The target is the antibiotic biosynthesis monooxygenase from Pseudomonadota.

Target sequence: MILEIAQLPVKAGEETAFEAAFAEAGKIISAQPGYLSHELVRGADANNGSQYVLLVRWETVAAHQEGFRNSADYQTWRELLHKFYEPGIAVAHFATVAGALK

Starting nanobody, numbered sequentially along the chain: EVQLVESGGGLVQPGGSLRLSCAASGFPSIFYSIIGWVRRAPGKGEELVARMDVYYDITSYADSVKGRFTISADISKNTAYLQMNSLRVEDTAVYYCARQRKSYFLSGFTPDYWGQGTLVTVSS

Backbone model:
């Protein structure tokens, strides 16, 4: 089980429109082979309200990086969401530590 | 060794065009970087004119250059470009290529490597 963490730098003032677009994009990612779950969170500090983090659980890193990222569905995902970002998307993958998941 | 080498500066008339190049070496690829162009004009501070997240093909421009300047990259040549169209006298500056590593929780443009600059003069 793999956790993808994606930092999404949304343009200031476009947060509501981004969240609406993500409701549609969520249907795309949730249908992908090897997808398990996701959560979109928004910055809650005084100065990070345009920063979002997308947490996606995958069966494998390859399900995300080779499966989804190379799919035709990724092109639709990009068309829906990438217009909302400033440069600076950061993505990393993390494995569950044995005995540390409850 | 990370190196950024700018080229393509020179003298051009108002309304003209110029393409700057930024050849990168010493890191695996510009594909994994944010590349930016910063200019310094006489009597003015630094201005970030353009930047690009090369992997995601996401760009951002200063209001002063929107619609006139285009940042791009050729990954196979490990080179970034700034196409400057409809040049104005106020675009006269030294133009620097800069690279920012991608990292969580960084905001703005905080480069870790800079080129030496190339002069652009827009004059009648």
């Amino acid at each position: 089980m793999i956790l993808e963490i994606a930092q999404l730098p949304v343009k200031a003032g476009e947060e509501t429109a981004f969240e609406a677009a993500f409701a549609e994009a969520g249907k795309i990612i949730s249908a992908q082979p090897g997808y398990l779950s996701h959560e979109l969170v928004r910055g809650a500090d005084a100065n990070n309200g345009s920063q979002y983090v997308l947490l996606v659980r995958w069966e494998t890193v390859a399900a995300h990086q080779e499966g989804f990222r190379n799919s035709a569905d990724y092109q639709t995902w990009r068309e829906l969401l990438h217009k909302f970002y400033e440069p600076g998307i950061a993505v990393a993958h993390f494995a569950t530590v044995a005995g540390a998941l409850k | 060794e990370v190196q950024l080498v700018e080229s393509g500066g020179g003298l051009v008339q108002p309304g003209g065009s110029l393409r700057l190049s930024c050849a990168a070496s010493g890191f695996p690829s510009i594909f994994y970087s944010i590349i930016g162009w910063v200019r310094r004009a006489p009597g003015k501070g630094e201005e970030l004119v353009a930047r690009m997240d090369v992997y995601y093909d996401i760009t951002s421009y200063a209001d002063s250059v929107k619609g006139r300047f285009t940042i791009s990259a050729d990954i196979s040549k490990n080179t970034a470009y700034l196409q400057m169209n409809s040049l104005r006298v106020e675009d006269t500056a030294v133009y620097y290529c800069a690279r920012q590593r991608k990292s969580y929780f960084l905001s703005g443009f905080t480069p870790d490597y800079w080129g030496q600059g190339t002069l652009v003069t827009v004059s009648s």

All structures and binding outcomes described here are computed, not measured.

What does Y56->I/F105->S do to the starting design, the first parent sequence? In the binder's CDR2, Y56 rests against target H82 and I89, while in CDR3 the backbone of F105 hydrogen-bonds to target Q7.

Result: Predicted binding is far weaker, and the parent sequence stays. The mutant cannot be placed reliably on the target. Losing the aromatic rings may cost packing or loop support, but the effects of the two substitutions cannot be separated.

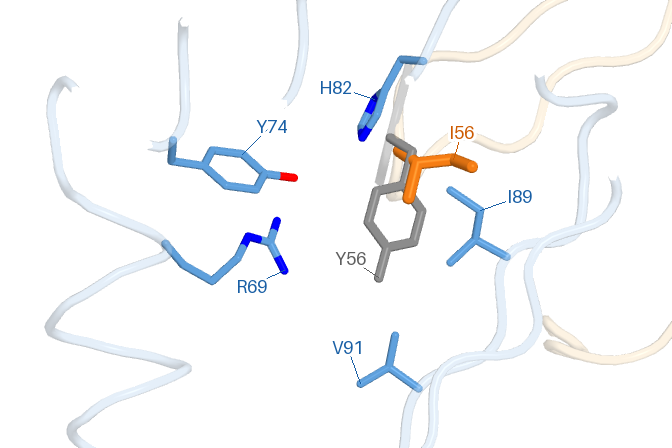
Y56->I is overlaid on the parent's pose near target H82 and I89, with the old side chain gray, the new one orange and target residues blue. Throughout, dashed lines are the polar contacts of just the one model drawn; some don't hold up in repeat predictions, and the text doesn't count them.

How does T59->I fare? This CDR2 threonine only grazes target P87.

Result: The mutant underperforms by a wide margin in silico and has no dependable binding pose. So faint a contact does not explain the loss. One possibility is that isoleucine disturbs the neighboring binder residues I58 and S60, which both meet target E86 and P87.

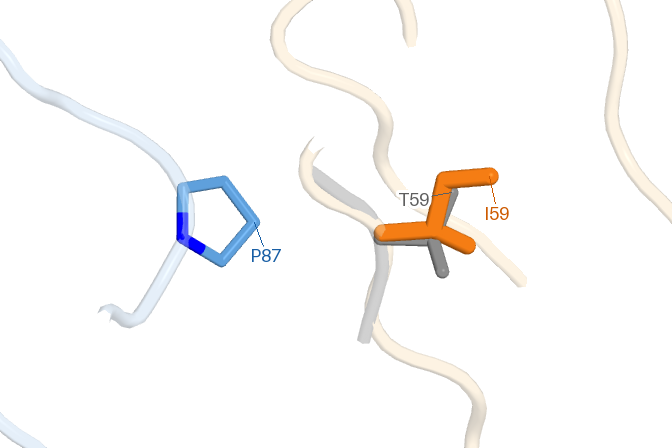
T59->I is shown beside target P87.

What follows from I58->Y/S103->N? Binder I58, in CDR2, nestles against the target loop at Y85, E86, P87 and I89. Binder S103, in CDR3, brushes target Q7 and A90.

Result: The pair brings a large predicted loss, with no clear placement on the target. Tyrosine may be too bulky for the space isoleucine fills, although the asparagine could also contribute.

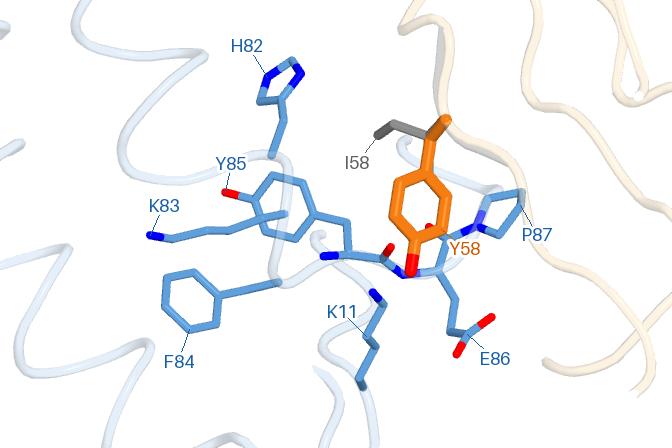
I58->Y is laid onto the parent's pose near target H82, Y85, E86 and P87.

What happens with S103->G alone? It removes the serine side chain from a CDR3 position in light contact with target Q7 and A90.

Result: Predicted binding is stronger, and this mutant becomes the parent sequence. Glycine retains only a faint touch on target A90, so no new contact accounts for the gain. It can adopt backbone angles that other residues find costly, which may help the flanking binder residues K102 and Y104 settle against the target.

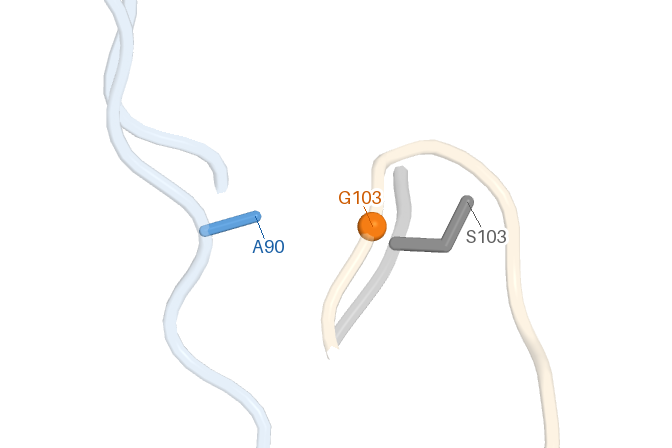
S103->G appears next to target A90.

How does G103->E compare with the new parent sequence? It puts a negatively charged side chain where the binder's glycine just reaches target A90.

Result: There is a large predicted loss, so glycine stays. The glutamate skims target Q7 and A90 much as serine does, and these contacts do not explain the drop. Reduced backbone freedom and a charge with no partner are plausible costs.

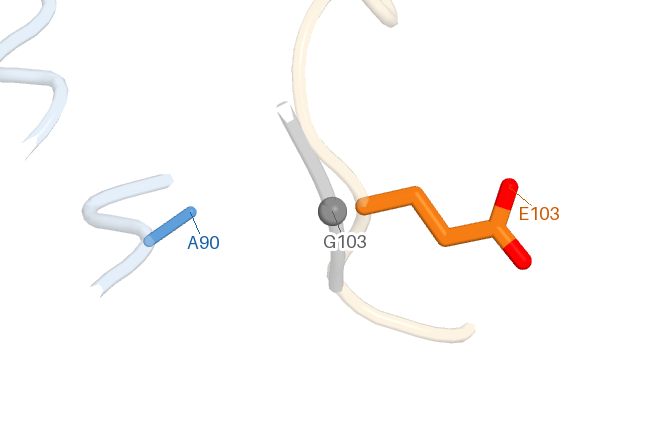
G103->E is drawn with target A90.

What is the effect of D53->A/Y56->W in CDR2? Binder D53 lies against target P87 and hydrogen-bonds to the backbone of G88 and I89. Binder Y56 leans on target H82 and I89.

Result: In silico, the mutant greatly underperforms the parent sequence, and its pose is uncertain. Alanine cannot make aspartate's side-chain hydrogen bonds, and tryptophan needs more room than tyrosine. Either or both could unsettle the fit to the target loop.

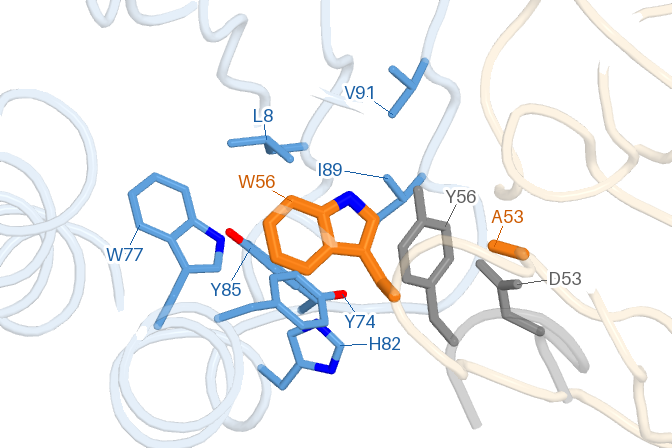
D53->A/Y56->W is shown among target Y74, W77, H82, Y85 and I89.

What does R51->V change? Binder R51, in CDR2, forms a salt bridge with target E86 and presses against P87.

Result: Predicted binding is essentially unchanged, and the parent sequence keeps arginine. Valine still sits against target P87 but gives up the salt bridge. That pairing apparently adds little here, perhaps because water competes for the charges or because binder S60 offers target E86 another partner.

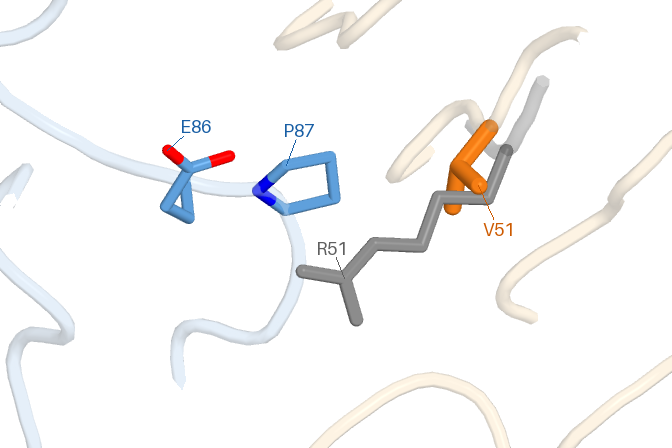
R51->V appears alongside target E86 and P87.

How does the binder respond to I34->F/Y56->F? Its I34, in CDR1, lightly touches target P87 and G88, and its Y56 contacts target H82 and I89.

Result: Predicted binding is much weaker, and no trustworthy pose emerges. The ring at position 34 might crowd the binder's loops, or the hydroxyl removed at position 56 might matter. This mutant cannot distinguish those explanations.

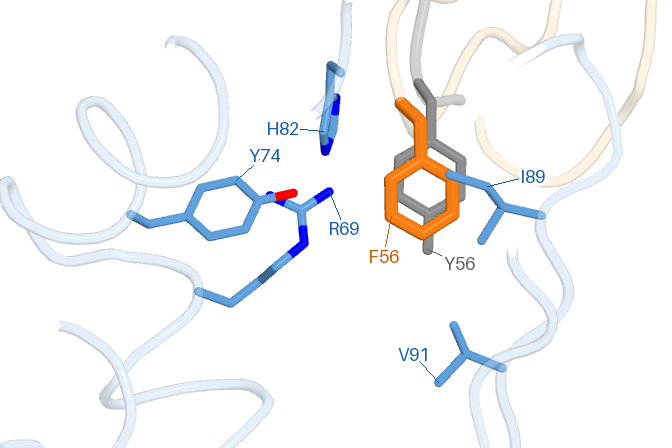
Y56->F is shown with target R69, Y74, H82, I89 and V91.

What comes of I58->V? The substitution trims one carbon from the binder side chain that meets target Y85, E86, P87 and I89.

Result: The predicted loss is large, and isoleucine is retained. Valine still meets target Y85, E86 and P87 but no longer reaches I89. Binder D53 also loses its hydrogen bonds to the backbone of target G88 and I89, and binder K102 loses its bond to the I89 backbone. Isoleucine's extra reach seems to hold the target loop where those bonds can form.

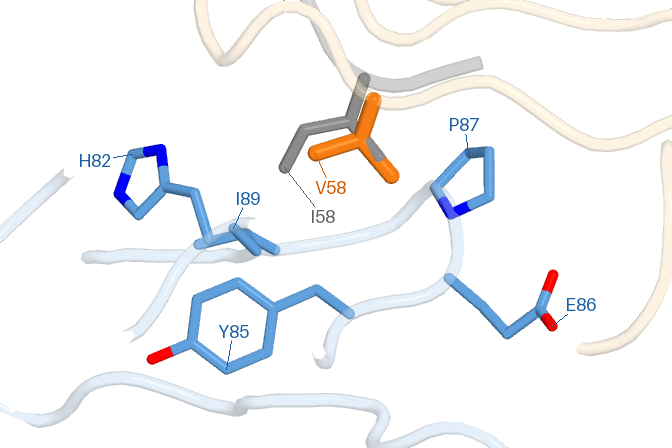
I58->V is drawn against target H82, Y85, E86, P87 and I89.

What about S107->D? This CDR3 serine has no persistent contact with the target.

Result: The mutant underperforms severely in silico and lacks a well-defined pose. Direct contacts offer no explanation. The added charge may alter the shape of CDR3, which has to present K102, Y104 and F105 to the target.

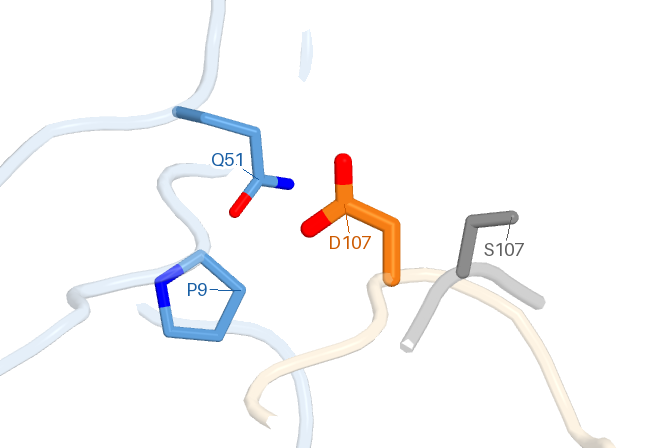
S107->D is superimposed on the parent's pose near target P9 and Q51.

How does K102->G/Y104->D in CDR3 affect the design? Binder K102 hydrogen-bonds to the backbone of target I89. Binder Y104 lies across target strand residues I5, Q7, A90 and A92, hydrogen-bonding to the backbone of I5 and A92.

Result: A large predicted loss follows, leaving the binder with no reliable position. Glycine has no side chain to offer, and aspartate is short and charged where tyrosine supplies a broad ring and a distant hydroxyl. Either substitution could loosen CDR3 from the target.

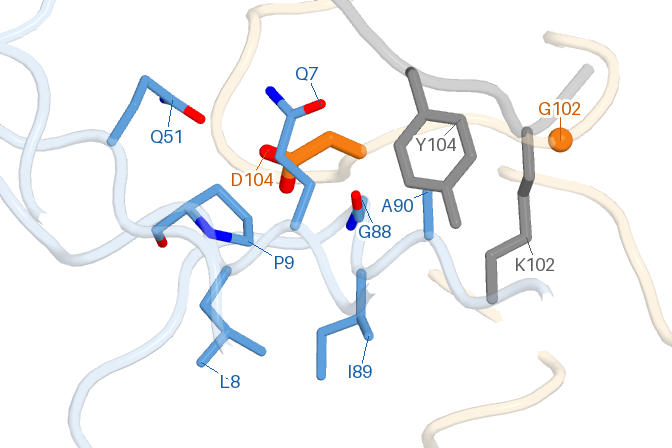
K102->G/Y104->D is laid onto the parent's pose near target Q7, G88, I89 and A90.

What does I58->S do? A small polar residue replaces the binder's hydrophobic contact with target Y85, E86, P87 and I89.

Result: Predicted binding is far weaker than for the parent sequence, and the mutant's placement is unresolved. Together with the valine result, this suggests that the site needs enough nonpolar bulk to span the target loop.

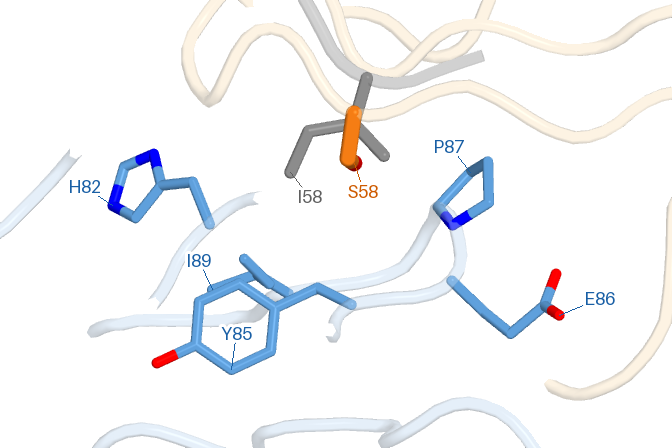
I58->S is shown facing target H82, Y85, E86, P87 and I89.

How does M52->I/Y55->E in CDR2 fare? Binder M52 grazes target P87, while binder Y55 rests on and hydrogen-bonds to R69, in a target helix.

Result: The mutant outperforms the parent sequence in silico and replaces it, carrying S103->G forward as well. Binder E55 forms a salt bridge with target R69, and binder I52 still only grazes target P87. Pairing opposite charges is a plausible source of the gain, but isoleucine could also help by shaping CDR2, and neither substitution is tested alone.

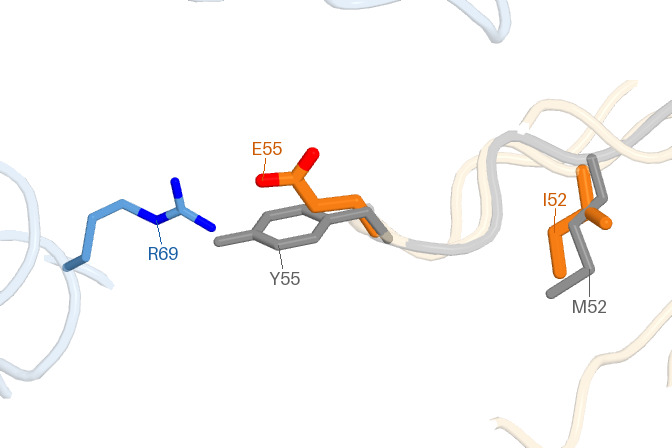
M52->I/Y55->E is shown with target R69.

What does I58->E/Y104->D do on this background? Binder I58 now contacts target H82 as well as Y85, E86, P87 and I89. Binder Y104 still covers target I5, Q7, A90 and A92, with its hydrogen bonds to the backbone intact.

Result: The mutant suffers a large predicted loss and cannot be positioned with confidence. Both substitutions put negative charge on largely nonpolar surfaces, where shedding water is probably costly. The new glutamate may also be repelled by target E86.

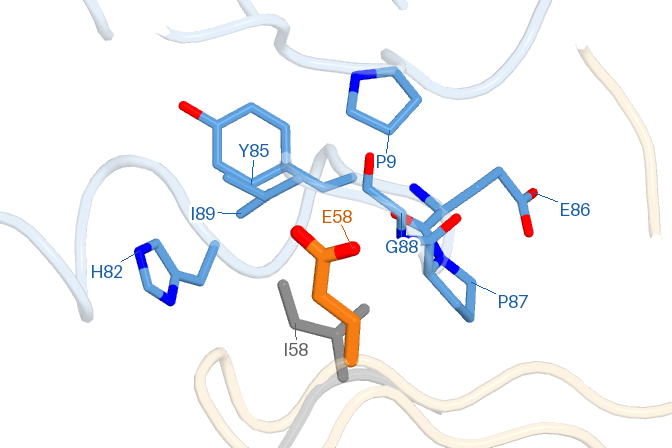
I58->E is overlaid on the parent's pose beside target H82, Y85, E86, P87 and I89.

What is the outcome of I58->L/F105->S? Binder I58 spans target H82 and the Y85 to I89 loop. Binder F105 now lies against target Q7 besides hydrogen-bonding to it through the backbone.

Result: Predicted binding is much weaker. Leucine keeps target H82, Y85, P87 and I89 but loses E86, and serine merely brushes target Q7. Binder Y104 also loses its hydrogen bond to target I5 and its packing against A90. The phenylalanine may brace the adjacent tyrosine, though leucine's different branching could share the blame.

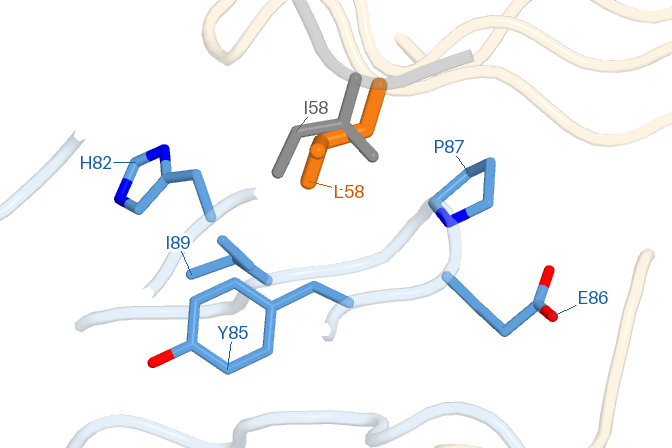
I58->L appears among target H82, Y85, E86, P87 and I89.

How does G103->F compare with the parent sequence? It adds an aromatic ring where the CDR3 glycine makes only slight contact with target A90.

Result: The mutant underperforms in silico, and glycine is kept. Phenylalanine makes the same marginal contact with target A90, so the ring gains no real packing. Glycine's advantage over serine, glutamate and phenylalanine is consistent with a need for backbone freedom, although the contacts alone do not establish it.

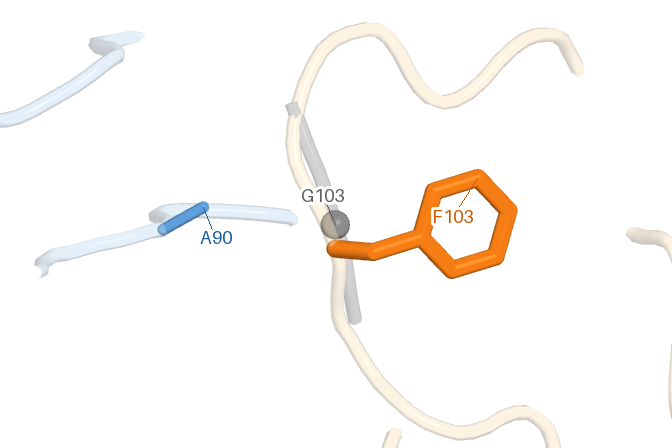
G103->F is drawn beside target A90.

What happens with Y104->N/F105->T? Binder Y104 covers target I5, Q7, A90 and A92 and bonds to the backbone of I5 and A92, while binder F105 engages target Q7.

Result: The predicted loss is large, and the parent sequence stands. Asparagine makes no lasting target contact, and threonine only skims target Q51 and G88. The salt bridge between binder E55 and target R69 disappears too, suggesting that removing both rings shifts the binder as a whole.

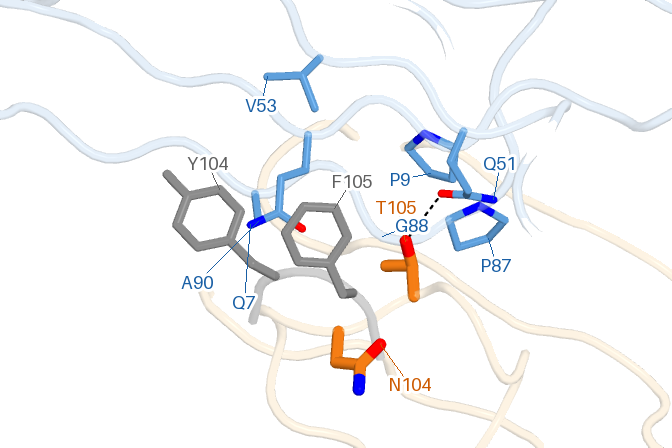
Y104->N/F105->T is shown near target Q7, Q51, G88 and A90.

The best design overall carries M52->I/Y55->E/S103->G. Its predicted binding is far stronger than that of the starting nanobody, and its interface is modelled with moderate confidence.

Final sequence: EVQLVESGGGLVQPGGSLRLSCAASGFPSIFYSIIGWVRRAPGKGEELVARIDVEYDITSYADSVKGRFTISADISKNTAYLQMNSLRVEDTAVYYCARQRKGYFLSGFTPDYWGQGTLVTVSS

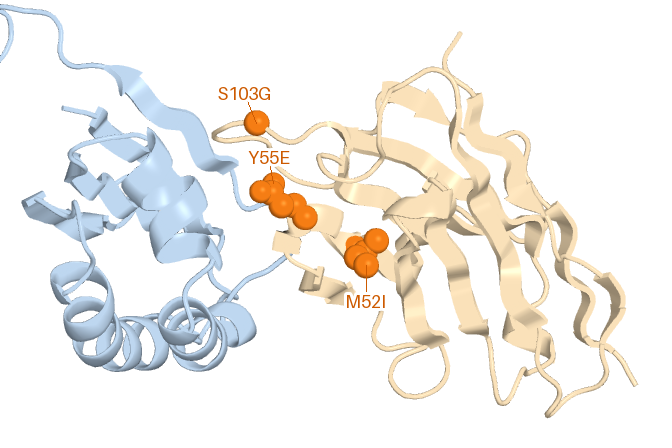
The whole final complex is shown with the target pale blue, the binder pale orange and the side chains that differ from the start as orange spheres.

The predictions favor a binder that grips the target's Y85 to I89 loop with both nonpolar packing and hydrogen bonds to its backbone. Isoleucine at binder position 58 has the clearest support, since even valine brings a large predicted loss. Around it, binder D53 and K102 bond to the loop's backbone, S60 bonds to target E86, and Y56 lays its ring against target R69, H82 and I89. On the target's strands, the favored arrangement is the binder's aromatic pair Y104 and F105, preceded by glycine at 103. The case for D53, Y56, K102, Y104 and F105 rests on contacts and double mutants, and that for S60 on contacts alone.

The favored use of charge is local. Glutamate at binder position 55, introduced together with isoleucine at 52, complements target R69, whereas the salt bridge from binder R51 appears dispensable. The predictions argue against shrinking position 58, against acidic residues at 58, 103, 104 or 107, and against trading the CDR3 rings for small polar side chains. They also favor keeping binder T59 and S107, where substitutions cause large predicted losses despite little or no contact with the target.